Mutating a minibinder against an antitoxin

The surface that this binder covered lay mostly in the C-terminal part of its target, an antitoxin, where hydrophobic side chains on helices sat among acidic residues and beside an arginine-bearing loop. Structures and binding outcomes alike were estimated by computation, and none has been measured.

Target sequence: MTVTAMRQAKQGKDDHSPVVAAFWDFSAGREKLSEAERLQQIRDGFAADLVQAVKATFTLPERSLETLLNASISTLERRRRERKVLDPVASERLDRIAMVCQLAEDVFESRQAAAEWMSRANRSLGDQAPIMLCETEIGAKQVRRVLNALDWGGAA

Starting binder, 66 residues: LREIVNFAVAFMRNDDIDEDDAFEALRELLREAEGLPPKQREKAIFILFHLFSNHLYRKRKAAKSQ

Predicted complex (target, then binder):
Amino acid sequence: MTVTAMRQAKQGKDDHSPVVAAFWDFSAGREKLSEAERLQQIRDGFAADLVQAVKATFTLPERSLETLLNASISTLERRRRERKVLDPVASERLDRIAMVCQLAEDVFESRQAAAEWMSRANRSLGDQAPIMLCETEIGAKQVRRVLNALDWGGAA
Amino acid sequence: LREIVNFAVAFMRNDDIDEDDAFEALRELLREAEGLPPKQREKAIFILFHLFSNHLYRKRKAAKSQ
Repeated sequence: MTVTAMRQAKQGKDDHSPVVAAFWDFSAGREKLSEAERLQQIRDGFAADLVQAVKATFTLPERSLETLLNASISTLERRRRERKVLDPVASERLDRIAMVCQLAEDVFESRQAAAEWMSRANRSLGDQAPIMLCETEIGAKQVRRVLNALDWGGAA
Repeated sequence: LREIVNFAVAFMRNDDIDEDDAFEALRELLREAEGLPPKQREKAIFILFHLFSNHLYRKRKAAKSQ
């Protein structure tokens, strides 16, 4: 089976979920912010609706989502229903994820490819999915290092 | 570059693809990358090898776990 035949078989399938688009719109909006603006937004808290956007974009199991955002699913769902914001820990982690995802999108030049790469275990990152490393700033730094290395391969 | 990367990611998502088919897909994608401007071509080559290496690693690790 050739690459051309495989392309034709898969060509009609795109996931155009509005929830996934919401994540990337959130992520893109952050590129324009100063550090002071980012800090203020983290302190104010992001809308709990973004939890479902993250879950859908990266196909995260509920347990992974709880670890990443440091909250139970029931807590996250209650805040969404009450139209409340996430606490500062979850908000800081979402900001970090969004910033790393902007870099991933720049490197792969595709939101679909960036999300897939962020979601799958990676040999260069100790067999962890890059998105799960974004739980900590040190883990996110490791993810950025790999992404920059891929991008620098094109910068001569 | 976007089209080459998108296909590579979608193609290698399937862990059932045997190593020979993965090598054939990589070879064809590298050939398509030759049509890119030099900067994009070099970037595509690094990305393709990165994705391919991770695909083989995951397949081999999954095989050992069984």

The binder met this surface with its first and third helices, while its first and second helices also touched the target's N-terminal segment. Each new design was made from the best design so far, initially the starting binder.

The first design changed Arg2 to Tyr in helix 1 and Glu42 to Asp in helix 3. Arg2 had grazed the target's Glu109 and Ser110, and Glu42 its Ala156. After these mutations, predicted affinity was about level with that of the starting binder, which was retained. Tyr2 rested on target Ser110, Asp42 brushed Gly154, and binder Ala10 gained contact with target Lys10, apparently to little net effect.

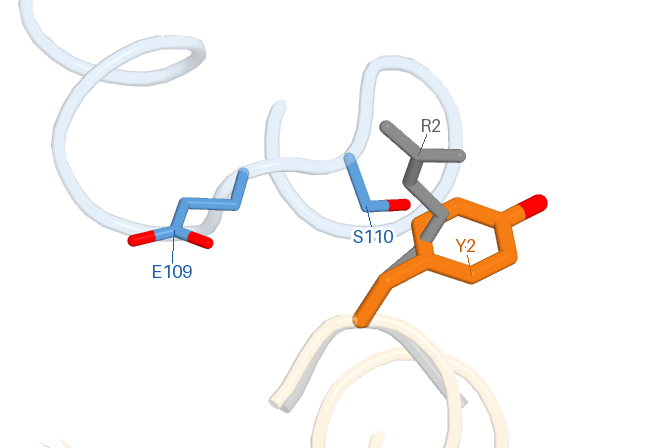
Binder Arg2 to Tyr beside target Glu109 and Ser110, with the old side chain gray, the new one orange and target residues blue. Throughout, dashed lines are the polar contacts of just the one model drawn; some don't hold up in repeat predictions, and the text doesn't count them.

Next came Ile4 to Leu and Ala10 to Leu in helix 1, where the old residues lightly touched target Arg7 and Lys10, respectively. The binder bearing both was predicted to perform like the starting one, and neither was kept. Leu4 had no lasting contact, while Leu10 lay against target Gln112. A new contact need not translate into better binding.

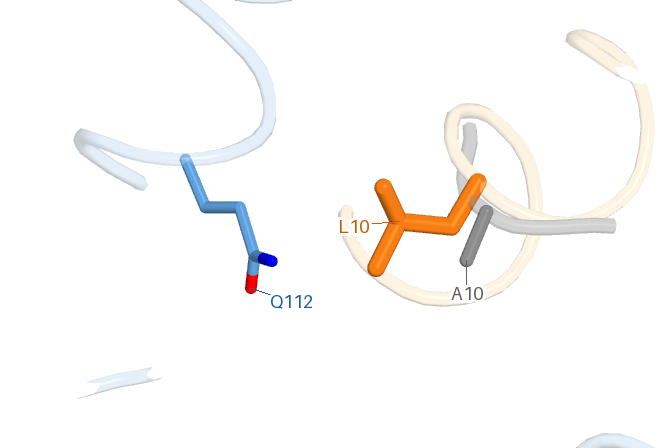
Binder Ala10 to Leu, with target Gln112.

In helix 3, Arg58 was changed to Tyr. The arginine had hydrogen-bonded to the backbone of target Ala121 and lain against Arg120, another positive residue. Benchmarked against the starting binder, this variant ranked higher for predicted binding and became the best design so far. Tyr58 packed along target Ala121, Asn122, Arg123 and Asp127, hydrogen-bonding to Asp127 and the Arg123 backbone. Neighboring contacts shifted, with binder Asn54 now bonding to the Ala121 backbone. The gain probably came from relieving charge repulsion while fitting a ring with a polar tip against the loop.

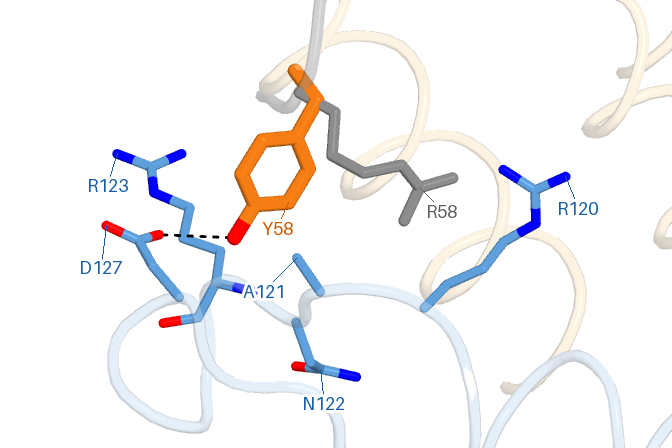
Binder Arg58 to Tyr, with target Arg120 through Arg123 and Asp127.

Lys43 to Leu altered the other end of helix 3. The lysine had formed salt bridges with target Glu109 and Asp151, leaned on Val107, and hydrogen-bonded to the backbones of Asp106 and Val107. Following this mutation, the complex was predicted to be far less stable, so Lys43 stayed. The variant could not be placed reliably on the target, plausibly because a leucine side chain can supply none of those polar bonds.

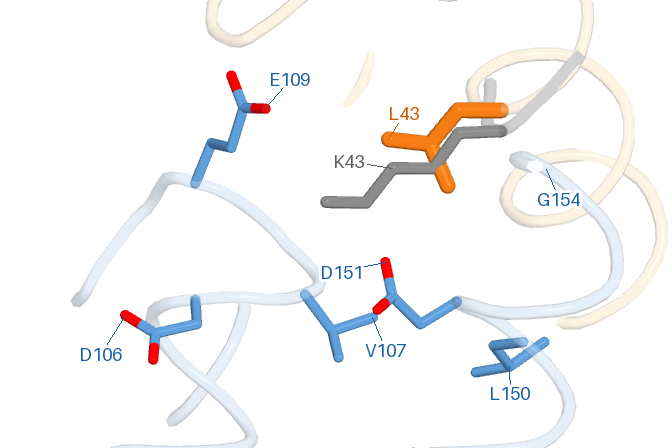
Binder Lys43 to Leu, with target residues including Asp106, Val107, Glu109 and Asp151.

At the binder's N-terminus, Leu1, which rested on target Glu109, was changed to Phe. For predicted binding, this was inconsequential, and it was not adopted. Phe1 met the same glutamate, suggesting that the ring offered little over leucine. Elsewhere, binder Phe46 gained contact with target Leu150 and Gly154, while binder Ala10 left target Lys10.

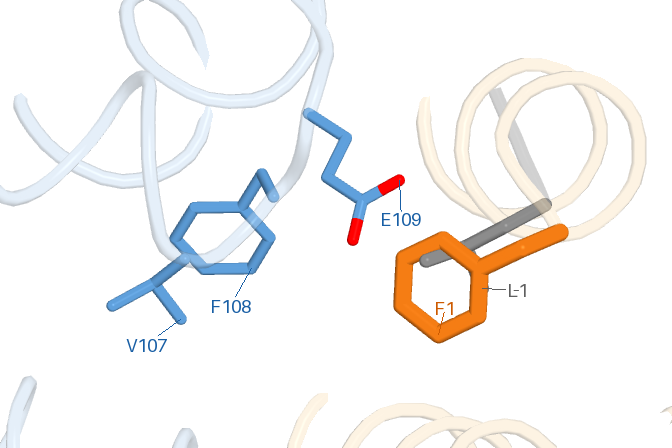
Binder Leu1 to Phe, with target Val107, Phe108 and Glu109.

Lys64 to Ala shortened a residue late in helix 3 that had no persistent partner on the target. After the mutation, computed affinity roughly matched that of the best design so far, which stood. Ala64 found no partner either, as expected for a position outside the interface.

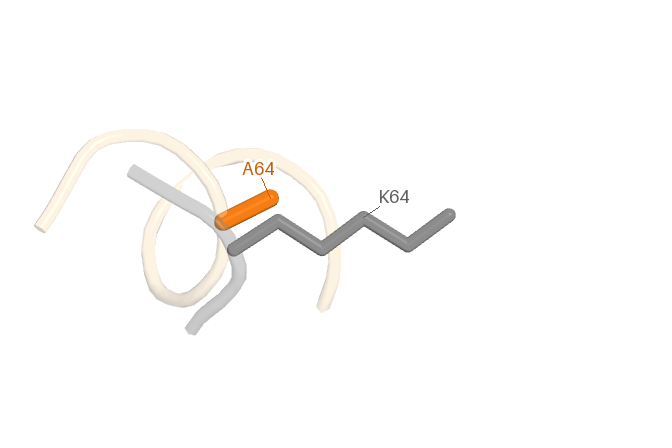
Binder Lys64 to Ala, with no target residue near enough to draw.

Another design paired Glu28 to Ala in helix 2 with Lys43 to Val. Glu28 had lain against target Val3, and Lys43 had bridged Glu109 and Asp151. This binder was predicted to underperform the best design so far and was dropped. Ala28 lost touch with the target, Val43 only skimmed Val107, Leu150 and Asp151, and binder Phe7 and Ala10 shifted along the target's N-terminal segment. Losing the lysine's bonds was the likely cause, although the mutations were not separated.

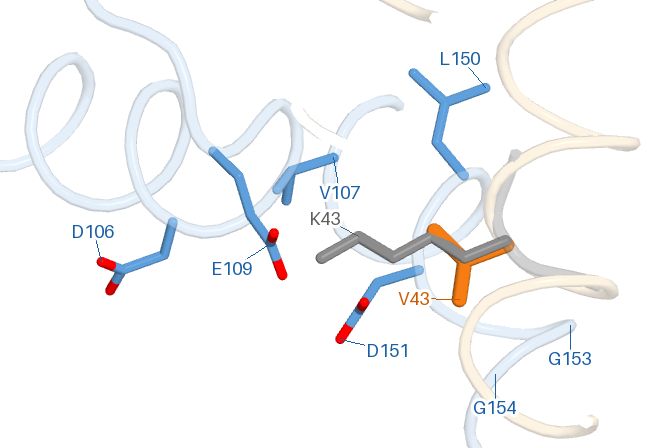
Binder Lys43 to Val, with target residues including Val107, Glu109, Leu150 and Asp151.

Tyr58 to Asp replaced the ring that lay along the target loop and bonded to Arg123 and Asp127. Against the best design so far, the variant ranked far lower for predicted binding, and Tyr58 remained. Asp58 lost those interactions and put a negative charge near target Asp127. With both Arg120 and Asp127 nearby, this part of the target seemed able to repel either charge.

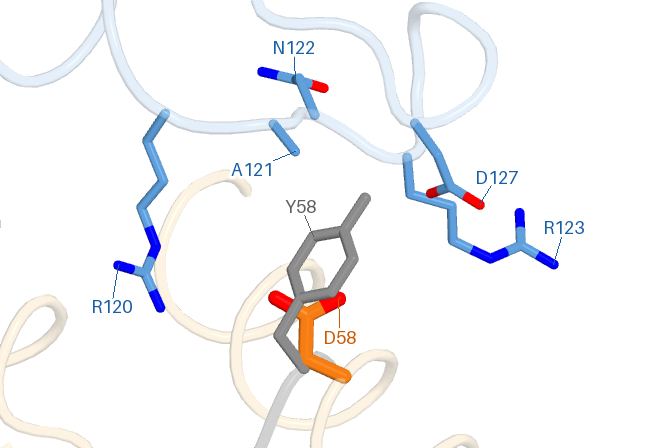
Binder Tyr58 to Asp, with target Arg120 through Arg123 and Asp127.

Phe7 to Tyr in helix 1 came with Glu32 to Lys in helix 2. Phe7 had nestled against target Val3, Met6 and Arg7, and Glu32 had formed a salt bridge with Arg7. The resulting complex was predicted to be about equally stable, and the pair was not kept. Neither new residue held on to the target, and binder Glu28 also let go of Val3. That such losses were tolerated suggested that the target's N-terminal segment contributed little.

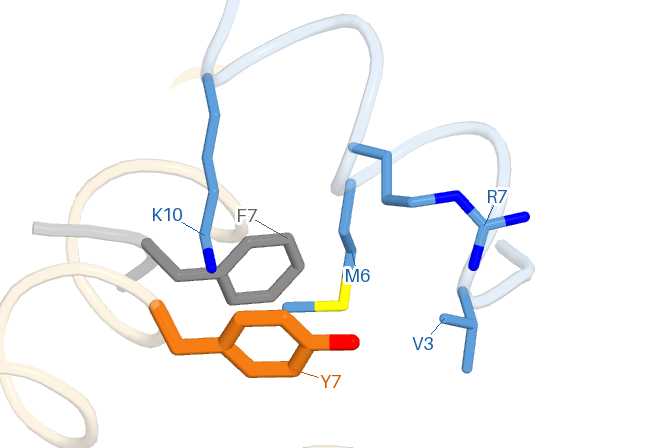
Binder Phe7 to Tyr, with target Val3, Met6, Arg7 and Lys10.

Val9 to Thr and Met12 to Val both fell in helix 1. Val9 had sat against target Ala113 and Glu116, while Met12 just reached Arg120. For predicted binding, the pair was beneficial, and both were carried forward. Thr9 and Val12 touched the same residues as their predecessors, so the contacts did not explain the gain. Threonine is shaped like valine, and its hydroxyl might suit a site beside glutamate, but neither mutation could be credited alone.

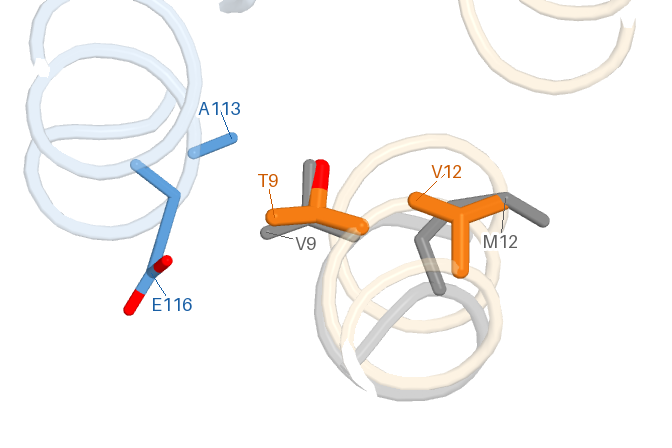
Binder Val9 to Thr and Met12 to Val, with target Ala113 and Glu116.

Arg13 to Gln in helix 1 was combined with Tyr57 to Lys in helix 3. Arg13 had formed a salt bridge with target Glu116, and Tyr57 had leaned on Arg123. After these mutations, the binder showed a large loss in predicted affinity and was discarded. No dependable bound structure emerged. Glutamine cannot form the salt bridge, and lysine might repel Arg123, so either or both could have been responsible.

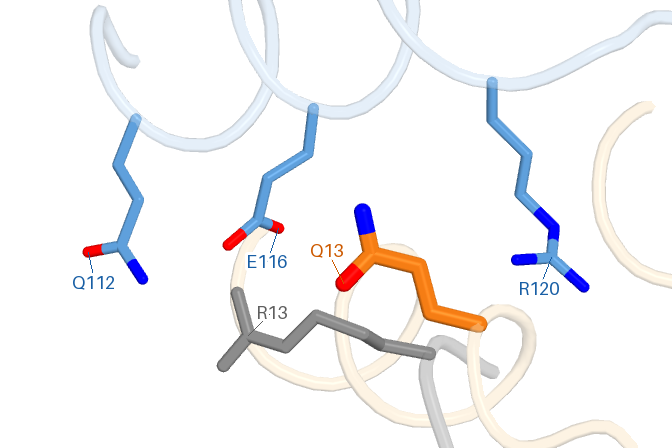
Binder Arg13 to Gln, with target Gln112, Glu116 and Arg120.

Leu1 to Met and Tyr57 to Phe changed residues that rested on target Glu109 and Arg123, respectively. The binder bearing them was computed to perform like the best design so far and did not replace it. Its Met1 grazed target Val107 and Glu109, while Phe57 stayed against Arg123, suggesting that the hydroxyl at position 57 was dispensable.

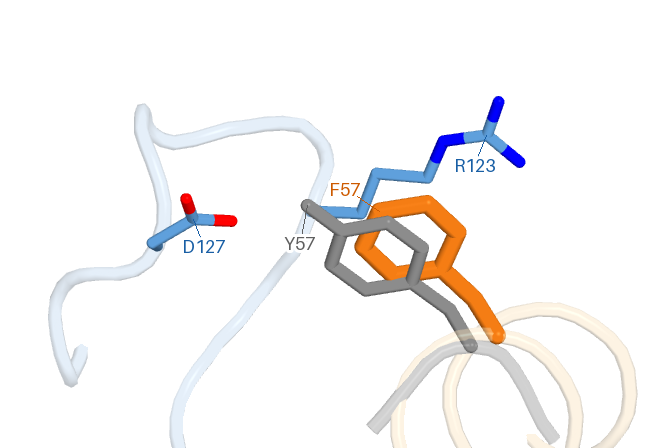
Binder Tyr57 to Phe, with target Arg123 and Asp127.

Asp15 to Asn, in the loop after helix 1, accompanied Glu24 to Gln in helix 2. Asp15 had formed a salt bridge with target Arg120, whereas Glu24 had no regular contact. The variant ranked about equally with the best design so far for predicted binding and was set aside. Asn15 only brushed Arg120, Gln24 stayed clear, and binder Arg13 lost its packing against target Glu116. The Asp15 bridge was perhaps worth little, as is common where water competes for the charges.

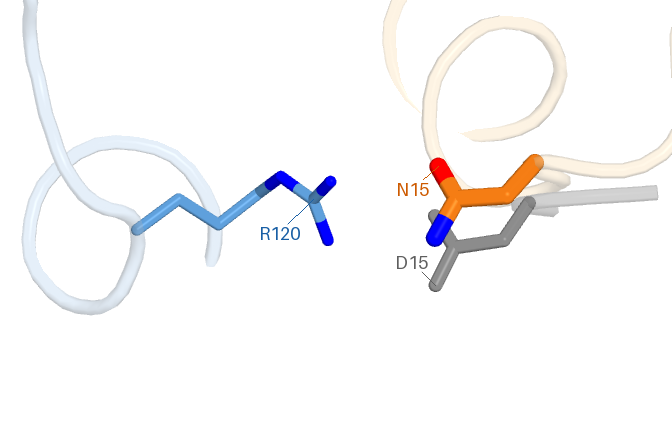
Binder Asp15 to Asn, with target Arg120.

Leu51 to Phe and Tyr58 to Trp enlarged two side chains in helix 3. Leu51 had lightly touched target Phe108 and Trp117, and Tyr58 had lain along Ala121 through Arg123 and Asp127. Following these mutations, the modelled complex was less stable, and neither was kept. Phe51 packed against both aromatic residues. Trp58 touched Ala121 and Asp127 and bonded to the Ala121 backbone, but lacked tyrosine's hydrogen bonds to Arg123 and Asp127. That loss may have outweighed the new contacts, including a bond from binder Tyr57 to Asp127, though crowding at position 51 was also possible.

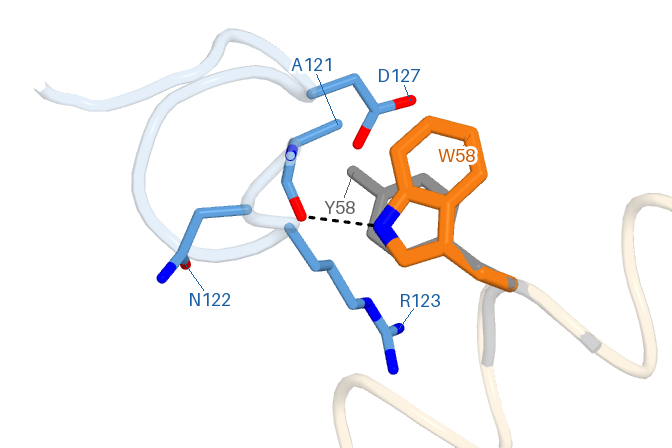
Binder Tyr58 to Trp, with target Ala121, Asn122, Arg123 and Asp127.

Lys43 to Leu was then paired with Phe46 to Leu, one helical turn away. Lys43 had bridged target Glu109 and Asp151, and Phe46 had covered Gly153. For predicted binding, the combination was very harmful, and it was rejected. Leu43 met target Gly154, Leu46 stayed on Gly153, and binder His50 lost its hydrogen bond to target Asn122. Since Lys43 to Leu had fared similarly alone, it was probably enough to explain the result.

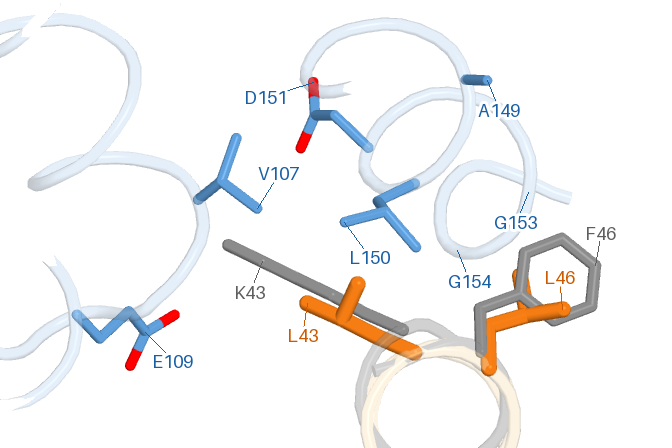
Binder Lys43 to Leu and Phe46 to Leu, with target residues including Glu109, Asp151, Gly153 and Gly154.

Asn6, which hydrogen-bonded from helix 1 to target Ser110, was changed to Ala. Afterward, expected affinity was on a par with that of the best design so far, and Asn6 was retained. Ala6 made no lasting contact, while binder Arg2 settled against target Glu109. Either the hydrogen bond mattered little or the new contact offset its loss.

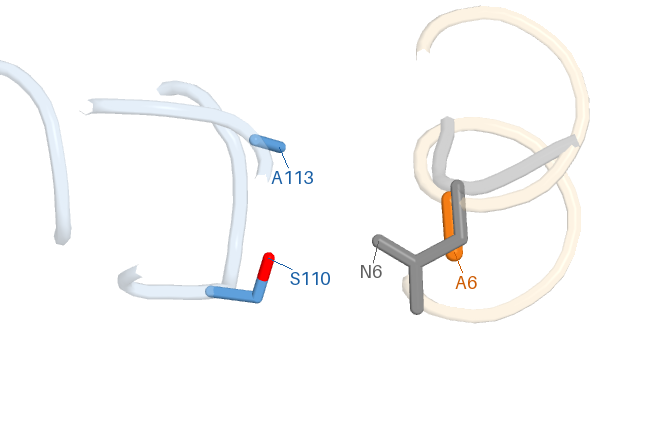
Binder Asn6 to Ala, with target Ser110 and Ala113.

Ile17 to Lys, in the loop after helix 1, came with Phe46 to Ala. Ile17 had no consistent target contact, and Phe46 lay on target Gly153. The binder bearing both was predicted to outperform the best design so far and took its place. Lys17 remained off the interface, while Ala46 packed against target Leu150 as well as Gly153. Binder Phe7 and Phe11 shed contacts with the target's N-terminal segment. The smaller side chain may have let helix 3 sit closer, and the added positive charge may have suited the acidic surface, but their contributions were not separated.

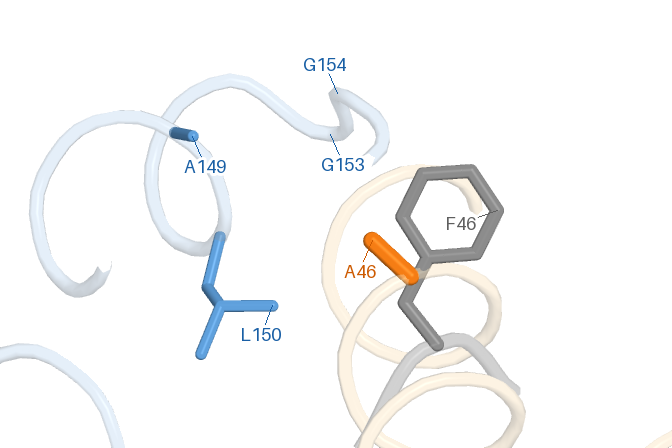
Binder Phe46 to Ala, with target Ala149, Leu150, Gly153 and Gly154.

Leu51 to Tyr and Asn54 to Phe placed two rings in helix 3. Leu51 had skimmed target Phe108 and Trp117, and Asn54 had hydrogen-bonded to the backbones of Ala121 and Arg123. Benchmarked against the best design so far, the variant ranked far lower for predicted binding and was not kept. Its position on the target was too uncertain to assign contacts. Phenylalanine cannot make asparagine's side-chain hydrogen bonds, and either ring might have crowded the interface.

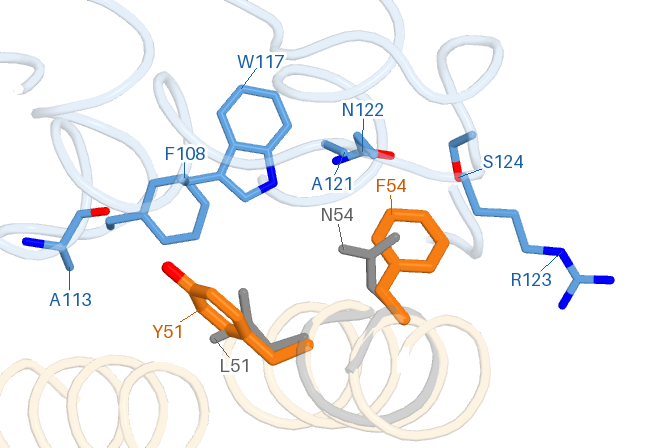
Binder Leu51 to Tyr and Asn54 to Phe, laid onto the earlier design's pose, with target residues including Phe108, Trp117, Ala121 and Arg123.

Lys43 to Glu was combined with Ile47 to Ser, also in helix 3. Lys43 had paired with target Glu109 and Asp151, and Ile47 had pressed against Phe108. Following these mutations, the complex was predicted to be far less stable, and both were dropped. No trustworthy arrangement was found. Glutamate would presumably be repelled by the acidic site, while serine would give up hydrophobic packing.

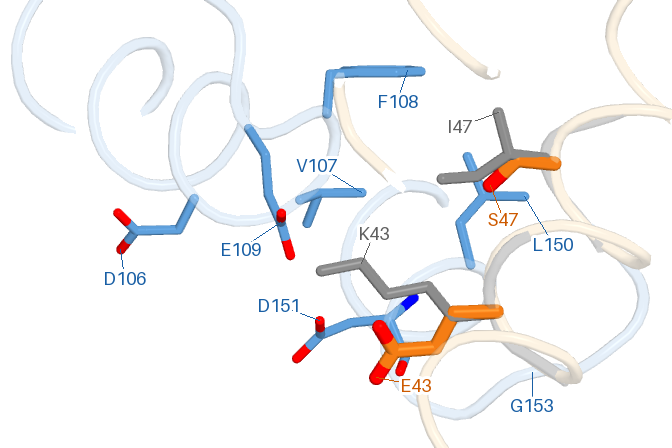
Binder Lys43 to Glu and Ile47 to Ser, laid onto the earlier design's pose, with target residues including Phe108, Glu109 and Asp151.

The best design overall carried Val9 to Thr, Met12 to Val, Ile17 to Lys, Phe46 to Ala and Arg58 to Tyr. It ranked far above the starting binder for predicted binding, and its interface was modelled with confidence.

Final binder: LREIVNFATAFVRNDDKDEDDAFEALRELLREAEGLPPKQREKAIAILFHLFSNHLYYKRKAAKSQ

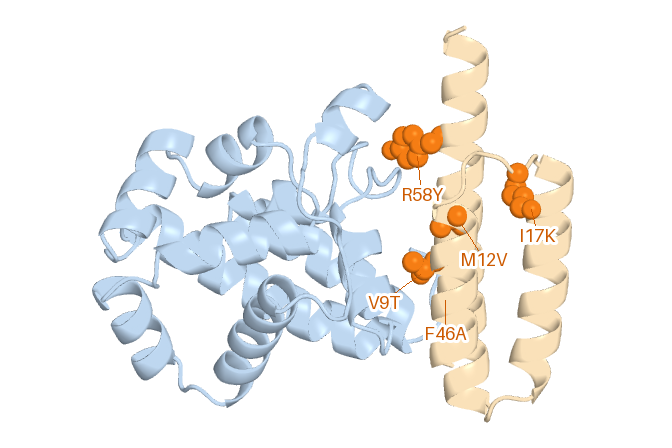
The whole final complex, with the target pale blue, the binder pale orange and side chains that differ from the start as orange spheres.

Against this target, the predictions favored a binder anchored through helix 3. Position 43 called for a positive hydrogen-bond donor, here lysine, between target Glu109 and Asp151. Position 58 did best with tyrosine, a neutral ring able to bond to the target's Asp127 and Arg123 backbone. Between these anchors, the favored design had a small Ala46 against target Leu150 and Gly153, a hydrophobic Ile47 on Phe108, and a polar Asn54 bonding to the loop backbone, though these positions were changed only in pairs. Binder His50, which bonded to target Trp117 and Asn122, was never varied. Further support appeared to come from an aromatic residue at 57 on target Arg123, and from the binder's compact Thr9 and positive Arg13 beside target Glu116.

The predictions argued against replacing Lys43 or putting a charge at 58 and, less directly, against larger rings at 51, 54 and 58 or giving up Arg13 and the ring at 57 together. They were largely indifferent to the mutations tried at the binder's ends and to contacts with the target's N-terminal segment.